Side chains at the interface between a nanobody and YhjQ

The target is the putative cysteine-rich protein YhjQ from Pseudomonadaceae, or possibly one domain of it: METPREACLEACRACIEACSRLVSESRLDESGEDLERCVELGRECADTCLVMTELVTAESPQAAPFGHFCATLCRLCAQECQRHDPDWCLACADACEACARLCGSVARAA

The starting binder is a nanobody: QVQLVESGGGMVQPGGSLRLSCAASGFTSRVLFESWVRRAPGKGPEWVSVINAKSDLTSYADSVEGRFTISRDNAKNTLYLQMNSLKPEDTALYYCARVDFPSGLQFEFYWGQGTQVTVSS

This is the structural model for those sequences.
């Protein structure tokens, strides 16, 4: 049975991977689509999820308050990425939305 | 040595305003986030507000949204919390917190010692 902690960690790791892919794919993109805000949010989201994974793994009492911030940022990142057509933007949006739900769940459980 | 020092707390009547400051010193690393956390008498910590390094993303607890504003002056390395329309339930010890990436390998959490806000008639 997957615990809320384990689900959160998995979602954060997936989000980090998807955001990293977004950043690298955007550098190669020649469509002319303005991805600046998407990339900026993706970078910050990846960093935030990295912090969240470390706090949750360490069972830090700060995981809950940080989880609120992480969920908020992941939702904003998902909303921005959903505005664009590339598959890697949509994949990042899906991963960030899942991460937002699971970080929020950890934050509310405290 | 890394230090966060809060100031600006005090006693105020309901409906009043206060501005809290958090001066940071000793930091030479990449800031990720800064936040305000409060602890009311007999209660656990409550996350009040957060701001990212670029100051273009903010979030607030439902209980304070529309009344409190987080901001930062990067030139002074100082975090602020403007508190308007204060209520007795806002009475708490207010801490600033900061998440840095000092080594580039691991993050660090820093907390101040807090500044007391008391809202009562």
């Amino acid at each position: 049975m997957e615990t809320p902690r384990e689900a959160c960690l998995e979602a954060c790791r997936a989000c980090i991977e998807a955001c990293s892919r977004l950043v690298s794919e955007s550098r190669l993109d020649e469509s002319g689509e303005d991805l600046e805000r998407c990339v900026e949010l993706g970078r910050e989201c990846a960093d935030t999820c990295l912090v969240m994974t470390e706090l949750v793994t360490a069972e830090s009492p700060q995981a809950a308050p940080f989880g609120h911030f992480c969920a908020t940022l992941c939702r904003l990142c998902a909303q921005e990425c959903q505005r664009h057509d590339p598959d890697w933007c949509l994949a990042c949006a899906d991963a960030c939305e899942a991460c937002a739900r699971l970080c929020g769940s950890v934050a509310r459980a405290a | 040595q890394v230090q966060l020092v809060e100031s600006g707390g005090g006693m105020v009547q309901p409906g009043g305003s206060l501005r809290l400051s958090c001066a940071a010193s000793g930091f030479t690393s990449r800031v990720l986030f800064e936040s305000w956390v409060r602890r009311a008498p007999g209660k656990g910590p409550e996350w009040v507000s957060v701001i990212n390094a670029k100051s273009d993303l903010t979030s607030y607890a439902d209980s304070v949204e529309g009344r409190f504003t987080i901001s930062r002056d990067n030139a002074k390395n100082t975090l602020y919390l403007q508190m308007n329309s204060l209520k007795p339930e806002d009475t708490a010890l207010y801490y600033c917190a900061r998440v840095d990436f000092p080594s580039g390998l691991q993050f660090e959490f820093y907390w101040g010692q807090g500044t007391q806000v008391t809202v009562s008639s």

The site lies on target helices. It combines hydrophobic residues (L41, L50, V51, L55, P65, F66, F69, L73, L76) with charged and polar ones (R37, E40, E44, D47, T48, E54, Q62, T72). Numbering runs sequentially along each chain, without an antibody scheme, and residues belong to the binder unless marked as the target's.

Structures and outcomes are computed, not measured, with each effect drawn from a comparison of predicted interfaces. Every step is judged against the working design, the best one so far.

Q: Give me a call on S59→L: keep, cut, or indifferent?

A: Keep; predicted binding improves. The starting nanobody has no reliable placement on the target, whereas L59, in CDR2, rests against target F69, T72, L73 and L76. Leucine probably suits this greasy patch better than a small, polar serine. The edit enters the working design.

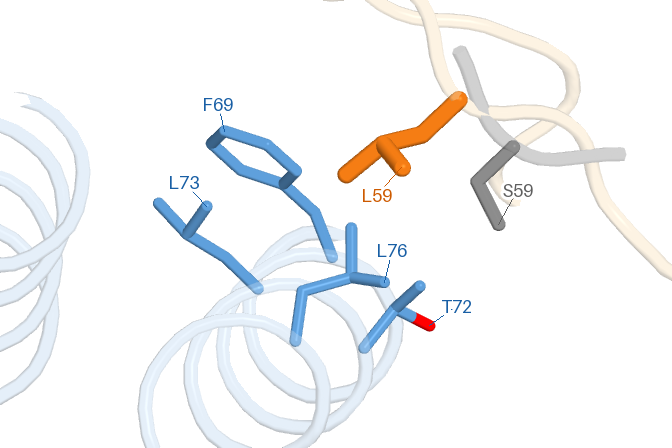
S59→L beside target F69, T72, L73 and L76, with the old side chain gray, the new one orange and target residues blue. The close-ups each come from a single predicted structure, whose polar contacts are dashed; some don't hold up in repeat predictions, and the text doesn't count them.

Q: Is F33→L/L57→T likely to make the binder stickier?

A: No, it is predicted to be less sticky. F33 in CDR1 lies against target T48 and F69, and L57 in CDR2 against target L41; the variant cannot be placed with confidence. Both edits remove hydrophobic surface, but this step cannot separate their effects.

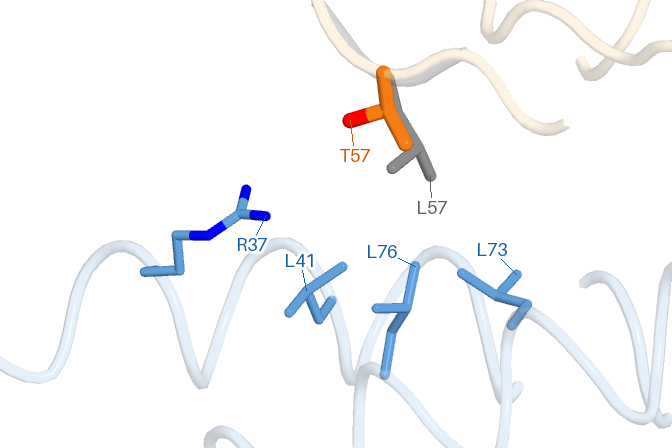
L57→T, with the variant laid onto the earlier pose, near target R37, L41, L73 and L76.

Q: How does F33→L/E108→R alter the interaction with the target?

A: The modelled interaction is diminished. The ring that meets target T48 and F69 is gone, and no dependable pose remains. E108 in CDR3 has no steady target partner, so contacts do not explain any effect of reversing its charge.

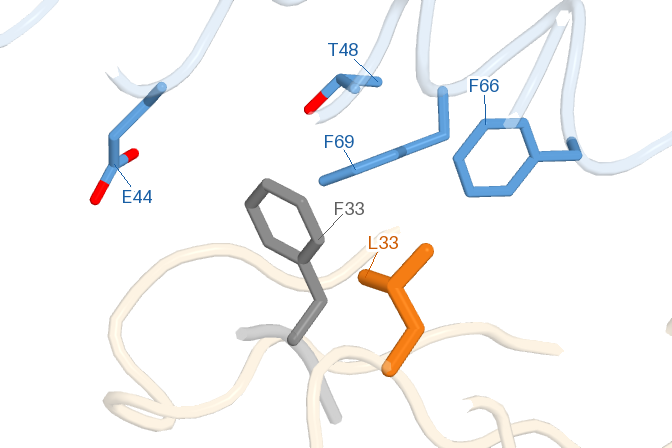
F33→L among target E44, T48, F66 and F69.

Q: Does V99→L/F107→R strengthen binding?

A: No, predicted binding gets weaker. In CDR3, V99 only grazes target V51 and F66, while F107 covers target L50, V51 and E54. The variant's placement is uncertain. Arginine may be a poor partner for the nonpolar part of that patch, though the larger L99 could also contribute.

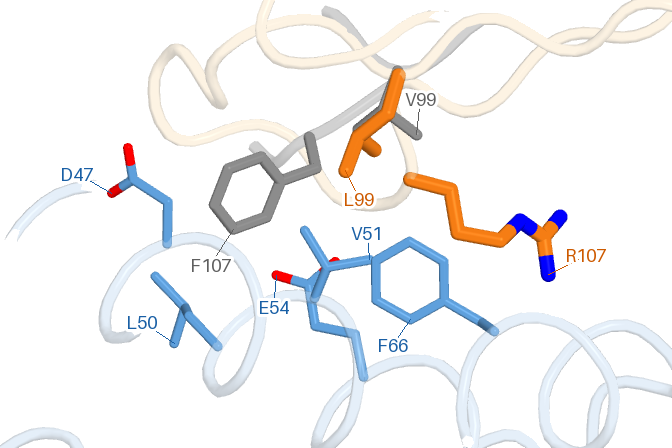
V99→L/F107→R, overlaid on the earlier pose, with target D47, L50, V51, E54 and F66.

Q: What's the effect of F107→L/F109→Y on binding?

A: Negative, as computed. Beforehand, F107 meets target L50, V51 and E54, and its CDR3 neighbour F109 meets target V51 and L55; afterward there is no clear docking arrangement. Losing one ring, adding a hydroxyl to the other, or both may spoil the fit around target V51.

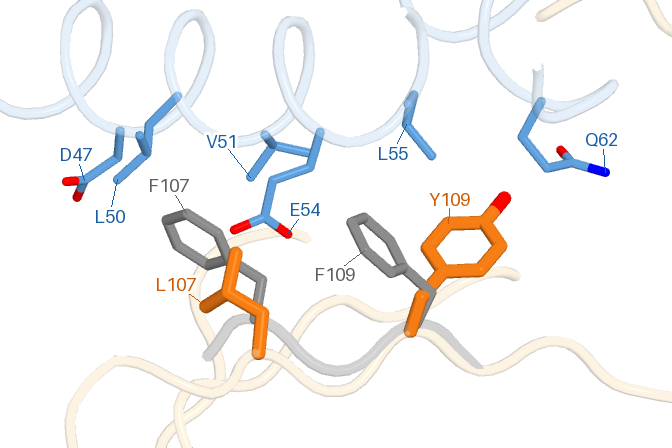
F107→L/F109→Y, overlaid on the earlier pose, with target D47, L50, V51, E54, L55 and Q62.

Q: Keep, cut, or indifferent on F33→L/L59→Y?

A: Indifferent; predicted binding is about flat. L33 holds target F69 and trades target T48 for F66, while Y59 retains only target T72 from leucine's patch. Elsewhere, R30 gains a salt bridge to target D47 and L57 reaches target L76, but P45 leaves target P65 and F107 leaves target L50. Gains and losses appear to cancel, and the working design stays as it is.

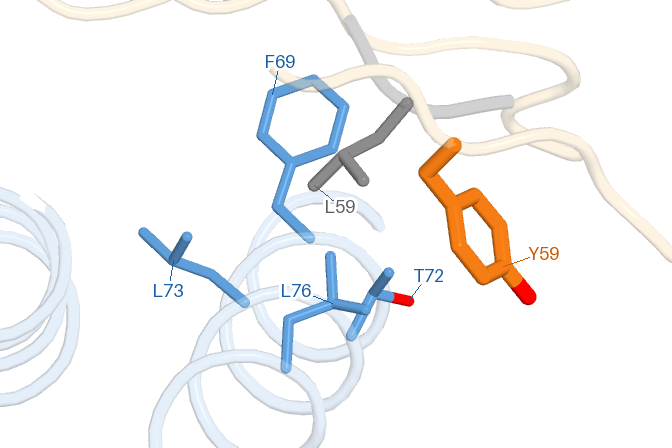
L59→Y beside target F69, T72, L73 and L76.

Q: Is F33→K/L57→A likely to give a stickier binder?

A: No, it is expected to be less sticky. The contacts of F33 with target T48 and F69, and of L57 with target L41, give way to an unsettled pose. Burying lysine's charge is plausibly costly, and alanine may be too short to replace leucine.

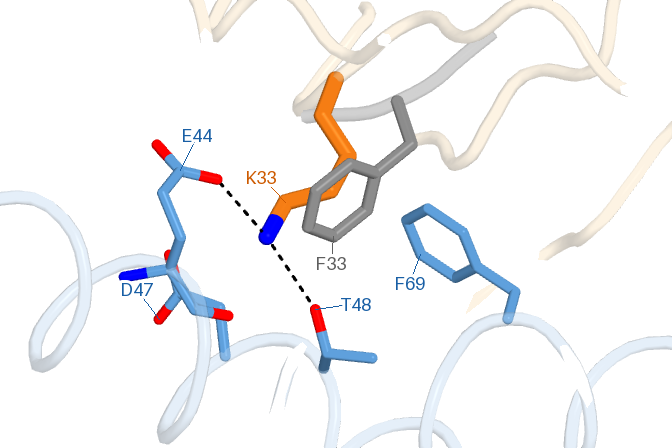
F33→K among target E44, D47, T48 and F69.

Q: How does F33→L alone alter the interaction?

A: It leaves the predicted interaction essentially unaltered. L33 keeps target F69 but loses target T48. Again R30 pairs with target D47, L57 gains target L76 and F107 loses target L50; D56 also approaches the like-charged target E40. The edit is not carried forward. Its neutrality suggests that the earlier losses involve L57→T and E108→R, alone or in combination with L33.

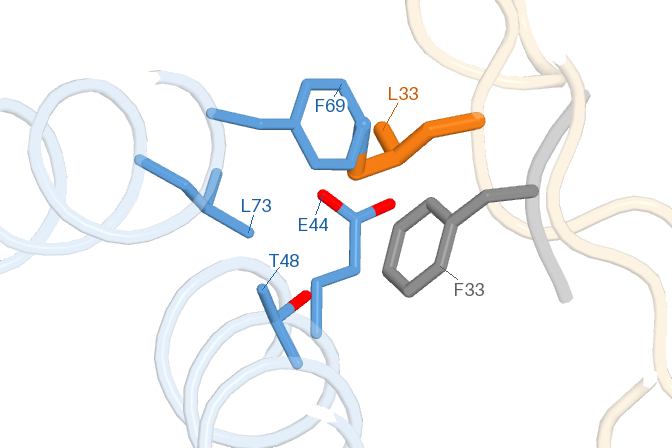
F33→L among target E44, T48, F69 and L73.

Q: Does N52→M/L59→S strengthen binding?

A: Yes, predicted binding is far stronger. In CDR2, N52's hydrogen bond to target E44 is replaced by methionine packing against target E44, F69 and L73, while S59 merely brushes target F69 and T72. The pose shifts: R30 forms a salt bridge with target D47, L32 meets target E44, F33 trades target T48 for F66, and F107 leaves target L50.

Both edits enter the working design. Since S59 restores the original residue, M52 alone accounts for the large advance over the start, probably because its flexible, nonpolar chain reaches the hydrophobic patch.

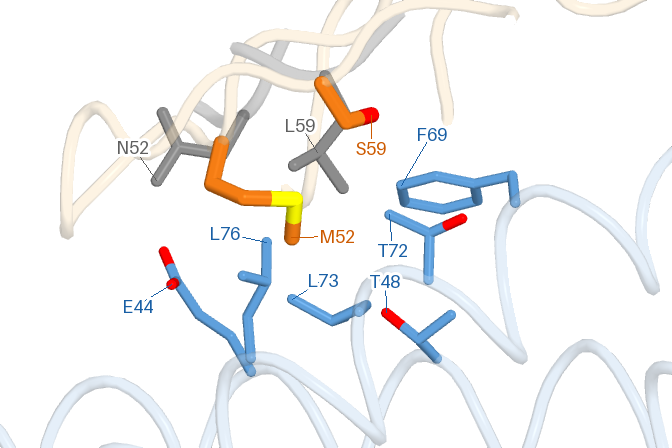
N52→M/L59→S with target E44, T48, F69, T72, L73 and L76.

Q: What does R30→P/F33→V do to binding?

A: Negative, and strongly so in the prediction. These CDR1 edits remove the arginine paired with target D47 and the ring against target F66 and F69, leaving no trustworthy pose. Proline may also distort the loop, but neither edit can be singled out.

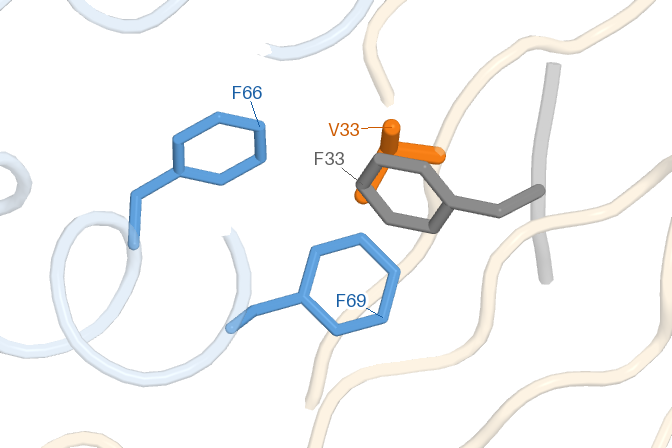
F33→V beside target F66 and F69.

Q: What's your call on V50→I: keep, cut, or indifferent?

A: Cut; computed binding worsens. This CDR2 position touches target F69 either way. Although W47 gains target Q62, L32 loses target E44, F33 loses target F69 and L57 loses target L41. The extra carbon seems to nudge other side chains out of contact.

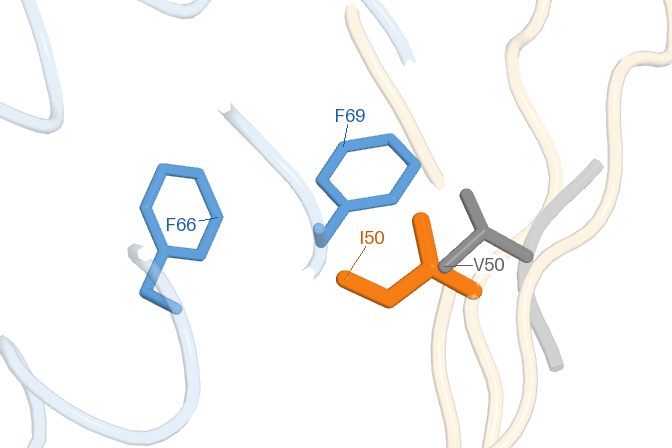
V50→I beside target F66 and F69.

Q: Should V50→I/F101→Y make the binder stickier?

A: No, it is predicted to be far less sticky. F101 in CDR3 sits against target D47, L50 and V51, and the variant finds no convincing placement. The loss exceeds that of V50→I alone, suggesting that tyrosine adds harm, perhaps by partly burying its hydroxyl.

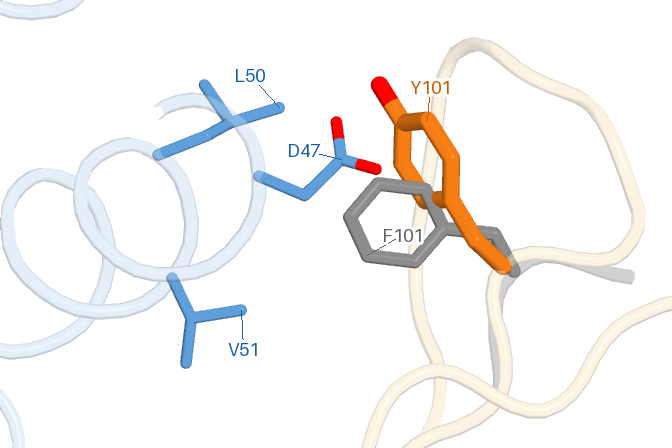
F101→Y, overlaid on the earlier pose, with target D47, L50 and V51.

Q: How does R30→N/S55→T change the interaction?

A: The modelled interaction is greatly diminished. R30 pairs with target D47. S55 in CDR2 makes backbone hydrogen bonds with target R37 and E44, bonds again to target E44 and nestles against target E40. The variant's pose is unresolved. Losing the charge, crowding this network with threonine's methyl group, or both could be responsible.

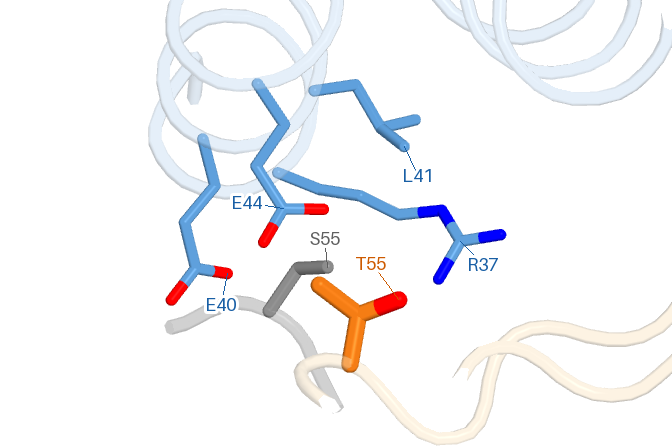
S55→T among target R37, E40, L41 and E44.

Q: Does V50→Y strengthen binding?

A: No, predicted binding gets much weaker. Y50 still meets target F69 and F109 gains target Q62, but W47 leaves target F66, and S55 loses its backbone bond to target R37 and a hydrogen bond to target E44. As with isoleucine, added bulk here appears to disturb contacts elsewhere.

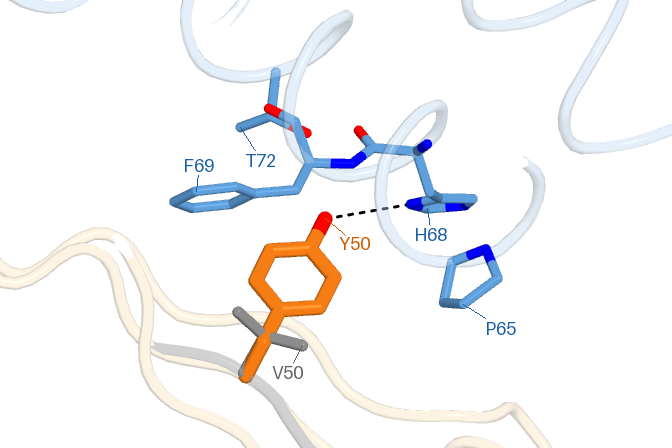
V50→Y, with the old binder laid onto the new pose, near target P65, H68, F69 and T72.

Q: What's the effect of L57→T?

A: Negative, by a large computed margin. Leucine presses against target L41 and L76, whereas threonine only skims them and target R37. W47 also loses target P65, and S55 its backbone bond to target R37. Leucine's nonpolar reach probably steadies CDR2, consistent with both earlier steps that shorten it.

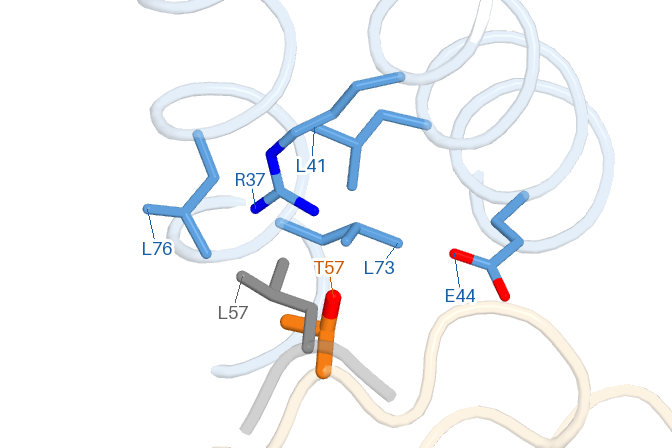
L57→T among target R37, L41, E44, L73 and L76.

Q: Give me a call on R30→N/A53→R: keep, cut, or indifferent?

A: Cut; predicted binding worsens sharply. N30 gives up the salt bridge to target D47 and finds no steady partner, while position 53 in CDR2 only grazes target E44 either way. L32 loses target E44, F101 loses target L50, and S55 loses its backbone bond to target R37. The missing salt bridge is a plausible cause, though R53's bulk may contribute.

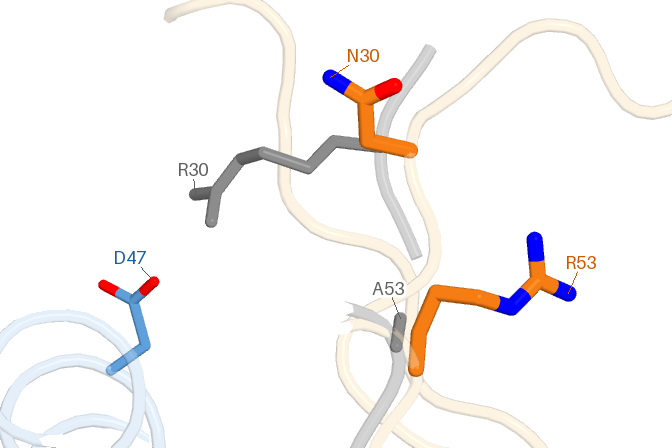
R30→N/A53→R with target D47.

The best design overall is the starting nanobody with just N52→M, predicted to bind far better than the start through an interface modelled with moderate confidence: QVQLVESGGGMVQPGGSLRLSCAASGFTSRVLFESWVRRAPGKGPEWVSVIMAKSDLTSYADSVEGRFTISRDNAKNTLYLQMNSLKPEDTALYYCARVDFPSGLQFEFYWGQGTQVTVSS

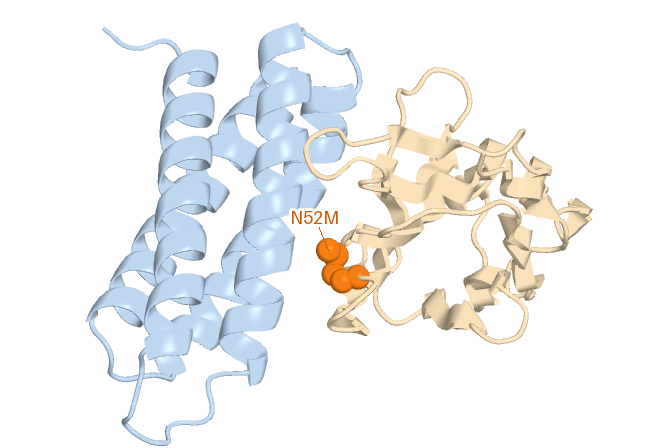
The final complex, with the target pale blue, the binder pale orange and the N52→M side chain as orange spheres.

The predictions favor a binder that covers this target's hydrophobic surface: methionine at 52 against target F69 and L73, leucine at 57 against target L41 and L76, and a compact valine at 50 against target F69. F33 covers target F66 and F69, though leucine is tolerated there in the earlier pose. Phenylalanines at 101, 107 and 109 surround target V51, while framework W47 meets target P65 and F66, and W111 meets target Q62. Among polar contacts, they favor a small serine at 55 bonding to target R37 and E44, and arginine at 30 opposite target D47.

The clearest things to avoid are extra bulk at 50 and a shorter, more polar residue at 57. Replacing R30, S55 or the CDR3 phenylalanines, or putting a charge at 33, also looks unfavorable, although that evidence comes only from paired edits.